The starting design is a 91-residue helical minibinder set against methylated-DNA--[protein]-cysteine S-methyltransferase from Pseudoprevotella muciniphila.

Target sequence: MKKAVVHNAVVYKSPIGEMVLCARGRALTGAWFVGQQHFAEGFNVKMVEKPAPVLKKTMQWLDKYFQGENPEIDFPIEFYGTPFQKNVWQLLRIIPMGVTISYSELAKCLKALTGIGGGCARAMGSAVGRNPVSVIVPCHRVVGKRGKLTGYAGGLERKLYLLEHENAWNFLQMKNMFEPKPV

Starting binder: MLEELKKYFSEEYKEFLKKFKETDDEEEKEKLMLEFAEKFLGSNPIAFIYFMAAYLQFKDPEAAKEMYKGFYPSEKEFLKEVLGVDFPDEE

The predicted pose of the binder on its target:
């Protein structure tokens, strides 16, 4: 058997279901809802149920987040994936709370910032859906055309919960304030 | 990646900001904001979002206050240091 990289793991009980959080060294490396699509996909690791300081920080962050706060993420996150995937996941981190962005808009941002992507919405959707760090890396903020909830690895009910929790439905009103509107 | 957004807030932004600060007419301020966003931020919707967040306070102070509650401290600092605007609760 090839030596698997060992990650410490804990279960976090969120208001919308149990999550497995995993870490290696000082970095968070995964966060998934139990039973979600793409759970630990491509993650060639051995998870050992063992606490770690970064996992405690992550649980504390999640506690505050679900209480309605959005504290700074003060722990490292390490992504395992292709260069394209890593660029997409890093880009997700700068979508502010309470904001949504479309897949085509996200692809536009990726191209503008990195030169990568070239407008393939299918590849963008695939990478977003494989986000290895649910909630904390906010893939739920990426939506379909006109705000349509087209998919979420954790299920559309969880996506709706997270967006309502973040008050994201007001974003379209704010965006409209900056766009001229013929009547 | 937030640092990468700085390129959208360079010389043309400084020209916009100067005109914006020199203008007393609210209708002209709004025109300047919309023109800058349309001309220079269309290629990066996230850069547009940060611009919108910085200038929402001049259109709807209560909505701006709510939006800022969701921002990280580092995101608020980006608005202040790169876009050169104060937080809405100080206005």
């Amino acid at each position: 058997m090839k030596k698997a990289v060992v990650h410490n793991a804990v279960v976090y009980k969120s208001p919308i279901g149990e999550m497995v959080l995993c870490a290696r060294g000082r970095a968070l490396t995964g966060a998934w809802f139990v039973g979600q699509q793409h759970f630990a996909e491509g993650f060639n690791v051995k998870m050992v149920e063992k606490p770690a300081p970064v996992l405690k920080k992550t649980m504390q962050w999640l506690d505050k987040y679900f209480q309605g706060e959005n504290p700074e993420i003060d722990f490292p996150i390490e992504f395992y994936g292709t260069p394209f995937q890593k660029n997409v996941w890093q880009l997700l981190r700068i979508i502010p709370m309470g904001v949504t962005i479309s897949y085509s808009e996200l692809a536009k941002c990726l191209k503008a910032l990195t030169g990568i992507g070239g407008g393939c919405a299918r590849a963008m959707g695939s990478a977003v859906g494989r986000n290895p760090v649910s909630v904390i890396v906010p893939c739920h903020r990426v939506v379909g055309k006109r705000g349509k909830l087209t998919g979420y690895a954790g299920g559309l009910e969880r996506k709706l919960y997270l967006l309502e929790h973040e008050n994201a439905w007001n974003f379209l009103q704010m965006k409209n304030m900056f766009e001229p509107k013929p009547v | 990646m937030l640092e990468e957004l700085k390129k959208y807030f360079s010389e043309e932004y400084k020209e916009f900001l100067k005109k914006f600060k020199e203008t007393d007419d609210e209708e002209e301020k709004e025109k300047l904001m919309l023109e800058f966003a349309e001309k220079f931020l269309g290629s990066n919707p996230i850069a547009f979002i940060y611009f919108m967040a910085a200038y929402l306070q001049f259109k709807d102070p209560e909505a701006a206050k709510e939006m800022y509650k969701g921002f990280y401290p580092s995101e608020k600092e980006f608005l202040k240091e790169v876009l050169g605007v104060d937080f809405p609760d100080e206005e």

All structures and binding outcomes here are computed predictions, not measurements.

The binder's fourth helix lies across a largely hydrophobic surface, with Ile46 against target Leu91 and Ile94, Ile49 against target Pro96 and Phe171, and Phe48 and Met52 against target Phe178. The binder's N-terminus flanks this patch, while its residues 70–74 follow the target loop around Glu72.

## Variant 1

Please excuse the basic question, but what does Leu5→Gly/Asp60→Tyr do to affinity?

Result: Reduces it sharply, in the prediction. Leu5 originally touches target Ile94 and Leu113, and Asp60 target Met177; the variant has no reliable placement. Glycine may cost both packing and helix stability, though tyrosine could also contribute. The starting design remains the current lead.

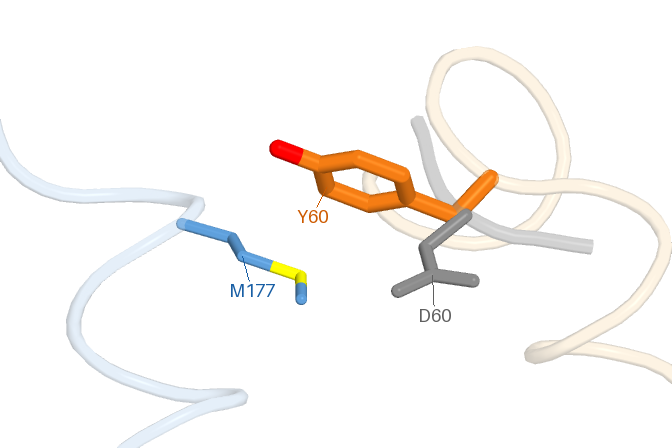
Asp60→Tyr overlaid on the earlier pose near target Met177, with the old side chain gray, the new orange and target residues blue. Throughout, dashed lines are the polar contacts of just the one model drawn; the description keeps to bonds found in a majority of the models.

## Variant 2

Ser43→Asp/Ala63→Glu: good idea or bad idea for binding?

Result: Good idea; predicted affinity rises, and this becomes the current lead. Asp43, like serine, only grazes target Lys108, Cys109 and Ala112, while position 63 loses its faint contact with target Met174. Binder Met33 gains contact with target Phe178 as binder Tyr55 and Leu56 lose it. Attraction between Asp43 and the lysine is plausible, but neither mutation is tested alone.

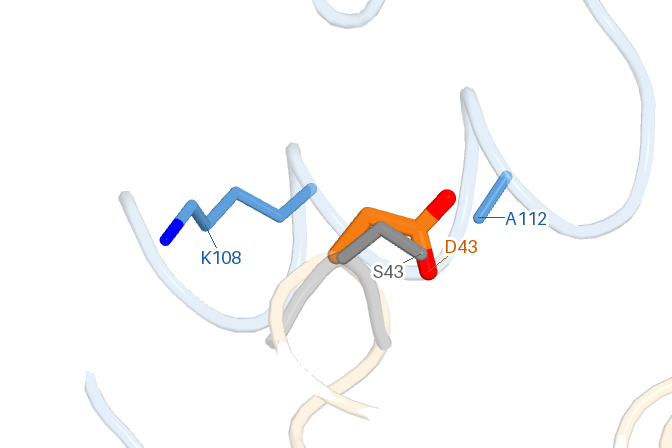
Ser43→Asp beside target Lys108 and Ala112.

## Variant 3

Does Phe48→Leu improve complementarity at the interface?

Result: No, modelled binding worsens. Phe48 rests on target Lys175 and Phe178; leucine keeps the former and trades the latter for target Phe171. A broad aromatic ring may fill this space better.

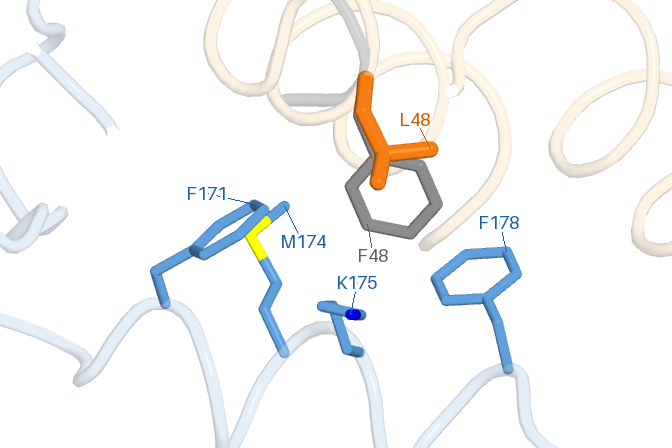
Phe48→Leu among target Phe171, Met174, Lys175 and Phe178.

## Variant 4

What is the binding consequence of Phe51→Met/Glu75→Tyr?

Result: Greatly reduced predicted binding. In the current lead, Phe51 meets target Phe178 and Glu75 brushes target Arg93 and Ile94. The variant's position is uncertain, and either lost aromatic pairing or added bulk at 75 could be responsible.

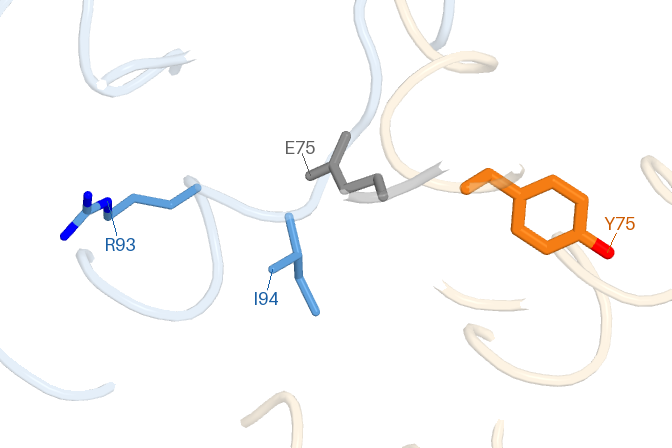
Glu75→Tyr overlaid on the earlier pose near target Arg93 and Ile94.

## Variant 5

Could Phe51→Trp/Phe71→Met weaken the interaction?

Result: Yes, it is expected to weaken it greatly. Phe51 lies against target Phe178 and loop residue Phe71 against target Pro96, but no dependable complex emerges after mutation. Both sites may prefer phenylalanine's shape, although their effects cannot be separated.

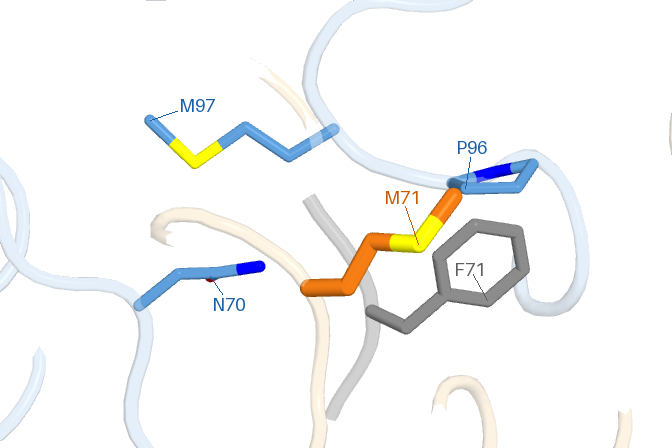
Phe71→Met near target Asn70, Pro96 and Met97.

## Variant 6

Hypothetically, would Phe71→Leu/Tyr72→Asn make binding worse or better?

Result: Much worse, as modelled. Phe71 covers target Pro96, and Tyr72 spans the target loop from Asn70 to Ile73. The variant finds no convincing fit, perhaps because smaller side chains cannot cover the same surface.

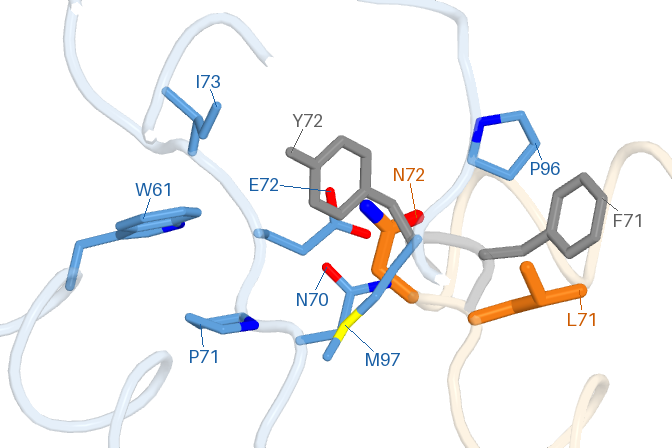
Phe71→Leu/Tyr72→Asn near target Trp61, Asn70 through Ile73, and Pro96.

## Variant 7

What does Lys69→Glu do to affinity?

Result: Reduces predicted affinity steeply. Lys69, in the fifth helix, makes a backbone hydrogen bond to target Asn70; glutamate keeps no lasting contact. Since both have the same backbone groups, the charge reversal presumably acts indirectly.

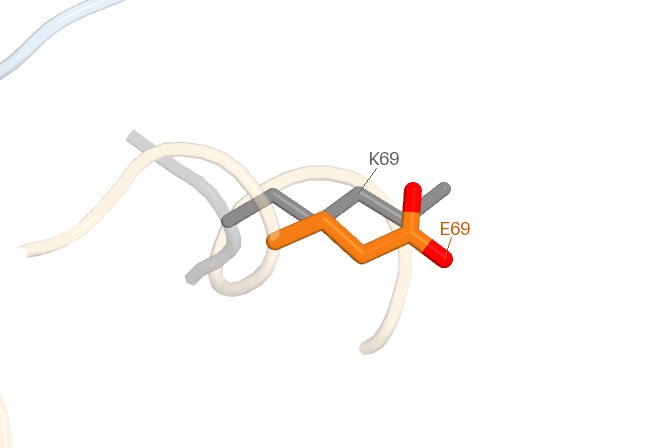
Lys69→Glu, with no target residue close enough to draw.

## Variant 8

Phe48→Met: good idea or bad idea?

Result: Bad idea; computed binding drops. The ring's contacts with target Lys175 and Phe178 disappear, and methionine finds no steady partner. Binder Met52 picks up target Lys175, apparently without making up the loss.

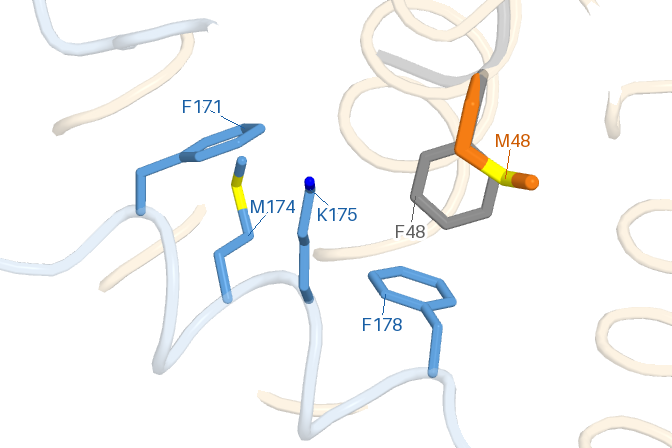
Phe48→Met among target Phe171, Met174, Lys175 and Phe178.

## Variant 9

Does Asp43→Phe improve complementarity?

Result: No, predicted binding worsens severely. Asp43 only skims target Lys108, Cys109 and Ala112, yet phenylalanine leaves the binding mode unresolved. With serine and aspartate both accommodated, this loop position seems to suit something small and polar.

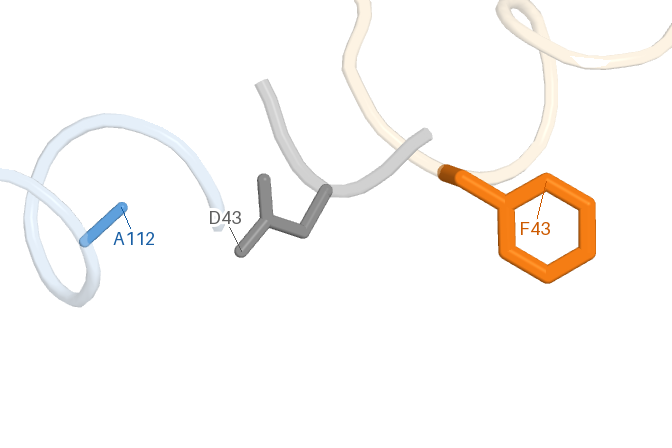
Asp43→Phe beside target Ala112.

## Variant 10

In short, how does Phe48→Met/Ile49→Phe affect binding?

Result: Strongly reduced binding is predicted, with no trustworthy pose. Ile49 normally nestles against target Pro96, Val99 and Phe171. Phe48→Met alone costs less, suggesting that a ring at 49 adds harm, possibly by crowding.

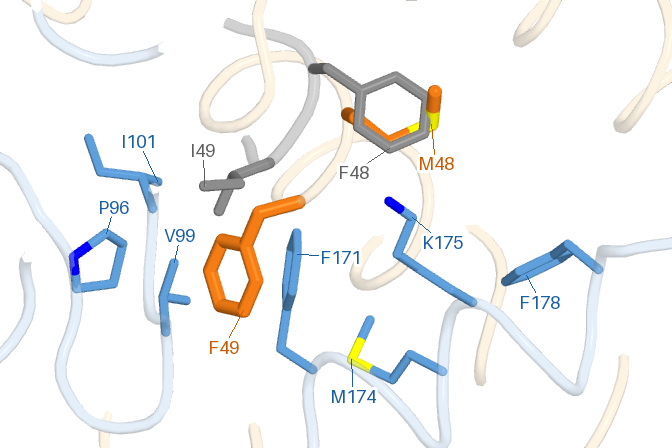
Phe48→Met/Ile49→Phe near target Pro96, Val99, Phe171, Lys175 and Phe178.

## Variant 11

Could Ser74→His weaken the interaction?

Result: Yes, the prediction is weaker binding. Histidine keeps serine's backbone and side-chain hydrogen bonds to target Glu72 and adds packing against it. The contacts do not explain the decline.

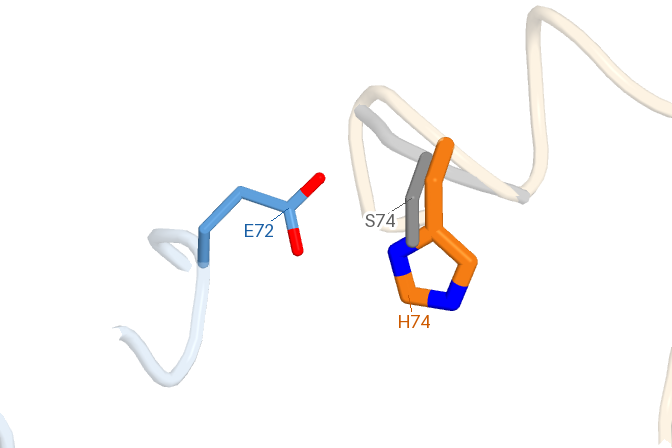
Ser74→His beside target Glu72.

## Variant 12

Would Gly70→Val/Phe71→Leu make binding worse or better?

Result: Far worse, by computation. Val70 retains the backbone hydrogen bond to target Asn70, but a backbone-to-backbone bond with target Met97 gives way to packing. Leu71 only grazes target Asn70 and Pro96, where phenylalanine has a backbone bond and packing, respectively. Glycine and its aromatic neighbor may together allow a close backbone approach.

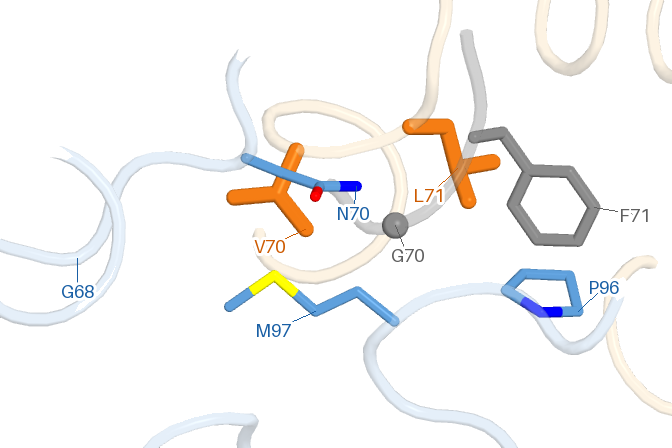
Gly70→Val/Phe71→Leu near target Asn70, Pro96 and Met97, with the old binder overlaid on the new pose.

## Variant 13

A basic question: what does Ile49→Leu/Leu56→Ser do to affinity?

Result: A large reduction is expected. Ile49 contacts target Pro96, Val99 and Phe171, and Leu56 target Met177; the variant cannot be placed with confidence. Altered branching at 49, lost hydrophobic surface at 56, or both may unseat the fourth helix.

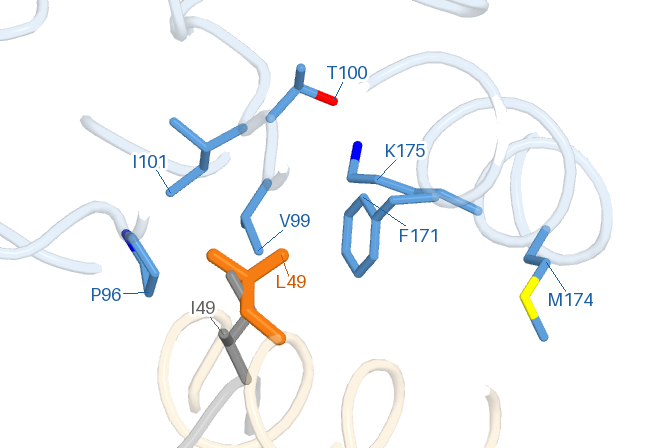
Ile49→Leu near target Pro96, Val99, Phe171 and Met174.

## Variant 14

Phe48→Val: good or bad for binding?

Result: Bad; modelled binding drops. Valine holds neither target Lys175 nor Phe178, and gains no steady substitute. Together with leucine and methionine, it suggests that hydrophobicity alone cannot replace the ring.

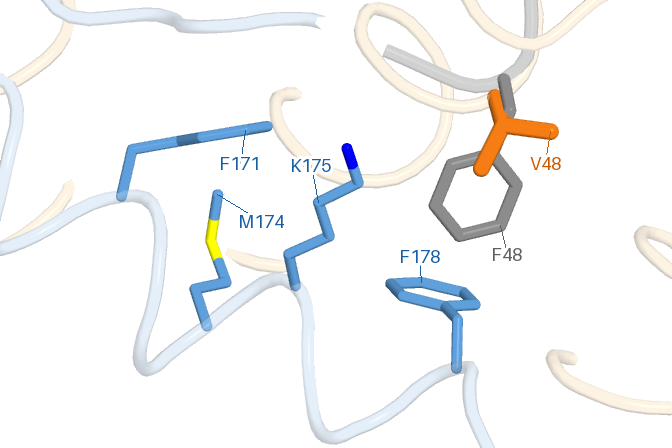
Phe48→Val among target Phe171, Met174, Lys175 and Phe178.

## Variant 15

Does Ile46→Ala improve the fit to the target?

Result: No, predicted binding is far worse. Ile46 sits among target Leu91, Ile94, Ile101 and Cys109, whereas the alanine variant has no well-defined pose. A lone methyl group probably leaves this hydrophobic hollow underfilled.

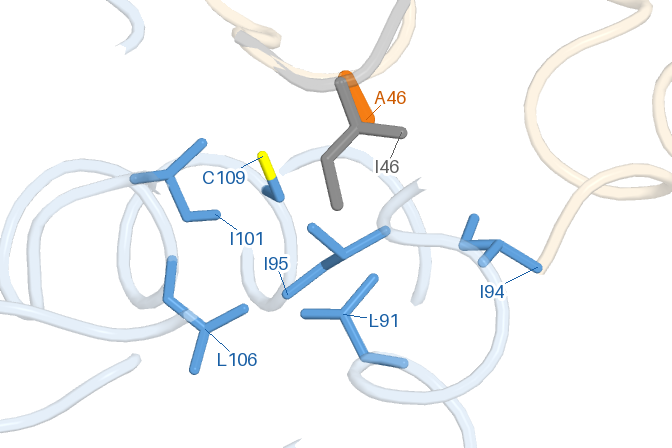
Ile46→Ala overlaid on the earlier pose near target Leu91, Ile94, Ile101 and Cys109.

## Variant 16

What is the binding consequence of Glu75→Gln?

Result: Enhanced predicted binding, making this the current lead. Before and after, this sixth-helix residue only brushes target Arg93 and Ile94. Glutamine removes a charge while keeping size and polarity, but these contacts do not reveal why that helps.

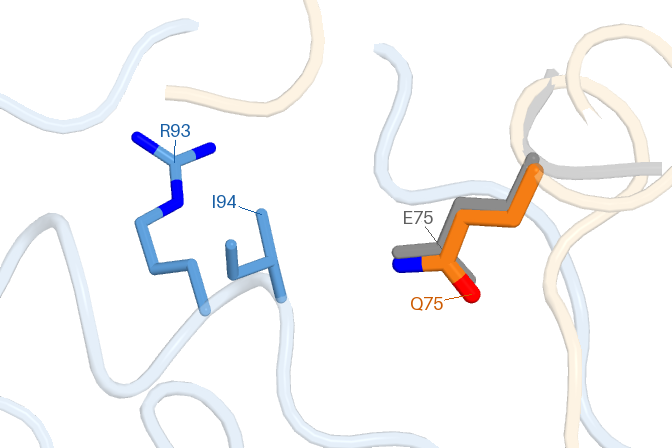
Glu75→Gln near target Arg93 and Ile94.

## Variant 17

Could Ile49→Tyr/Tyr72→Met weaken the interaction?

Result: Yes, weakening is predicted. Tyr49 keeps target Val99 and Phe171 but loses target Pro96 and Met174, which isoleucine reaches in the current lead. Met72 keeps target Pro71, Glu72 and Ile73 but loses target Asn70. Reduced coverage at either site could explain the drop.

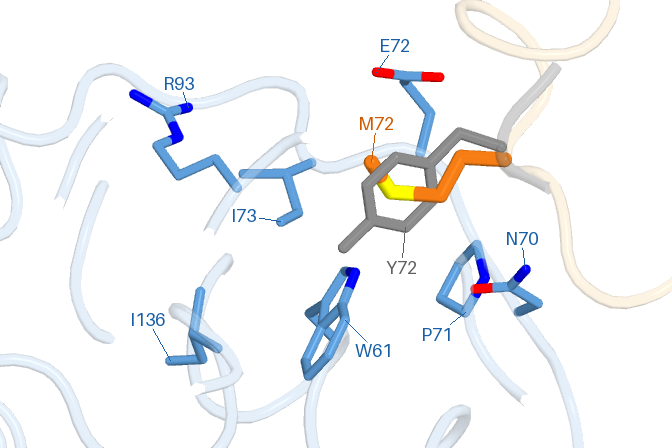
Tyr72→Met near target Trp61, Asn70, Pro71, Glu72 and Ile73.

## What the target wants

The best design carries Ser43→Asp/Ala63→Glu/Glu75→Gln and is predicted to bind far better than the start. In its confidently modelled interface, Glu63 now rests against target Trp169 and Met177.

Final binder: MLEELKKYFSEEYKEFLKKFKETDDEEEKEKLMLEFAEKFLGDNPIAFIYFMAAYLQFKDPEEAKEMYKGFYPSQKEFLKEVLGVDFPDEE

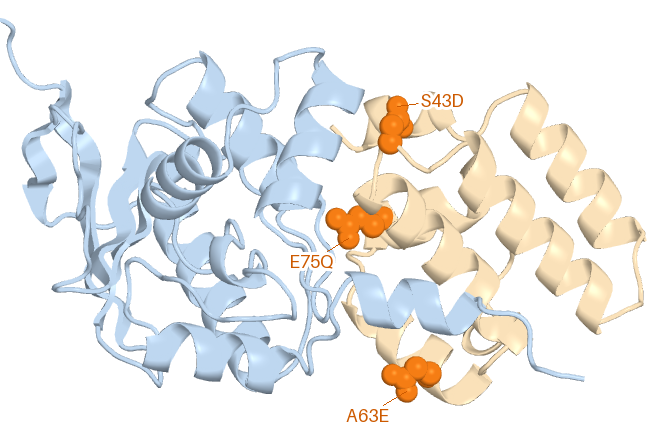
The final complex, with the target pale blue, the binder pale orange and side chains that differ from the start as orange spheres.

The predictions favor a closely fitted hydrophobic fourth helix on the binder: Ile46 among target Leu91, Ile94, Ile101 and Cys109, and an aromatic Phe48 beside target Phe171 and Lys175. Paired mutations suggest, less directly, keeping Ile49 against target Pro96 and Val99, and Phe51 against target Phe178.

Along the target loops, they favor keeping binder Lys69, Gly70, Phe71, Tyr72 and Ser74, which combine hydrogen bonds with aromatic packing, though positions 70–72 are only tested in double mutants.

The predicted gains come from polar residues at the rim, Asp43 with Glu63, and Gln75. The changes to avoid, on this modelled evidence, are shrinking binder positions 46 or 48, putting rings at 43, 49 or 74, and reversing the charge at 69.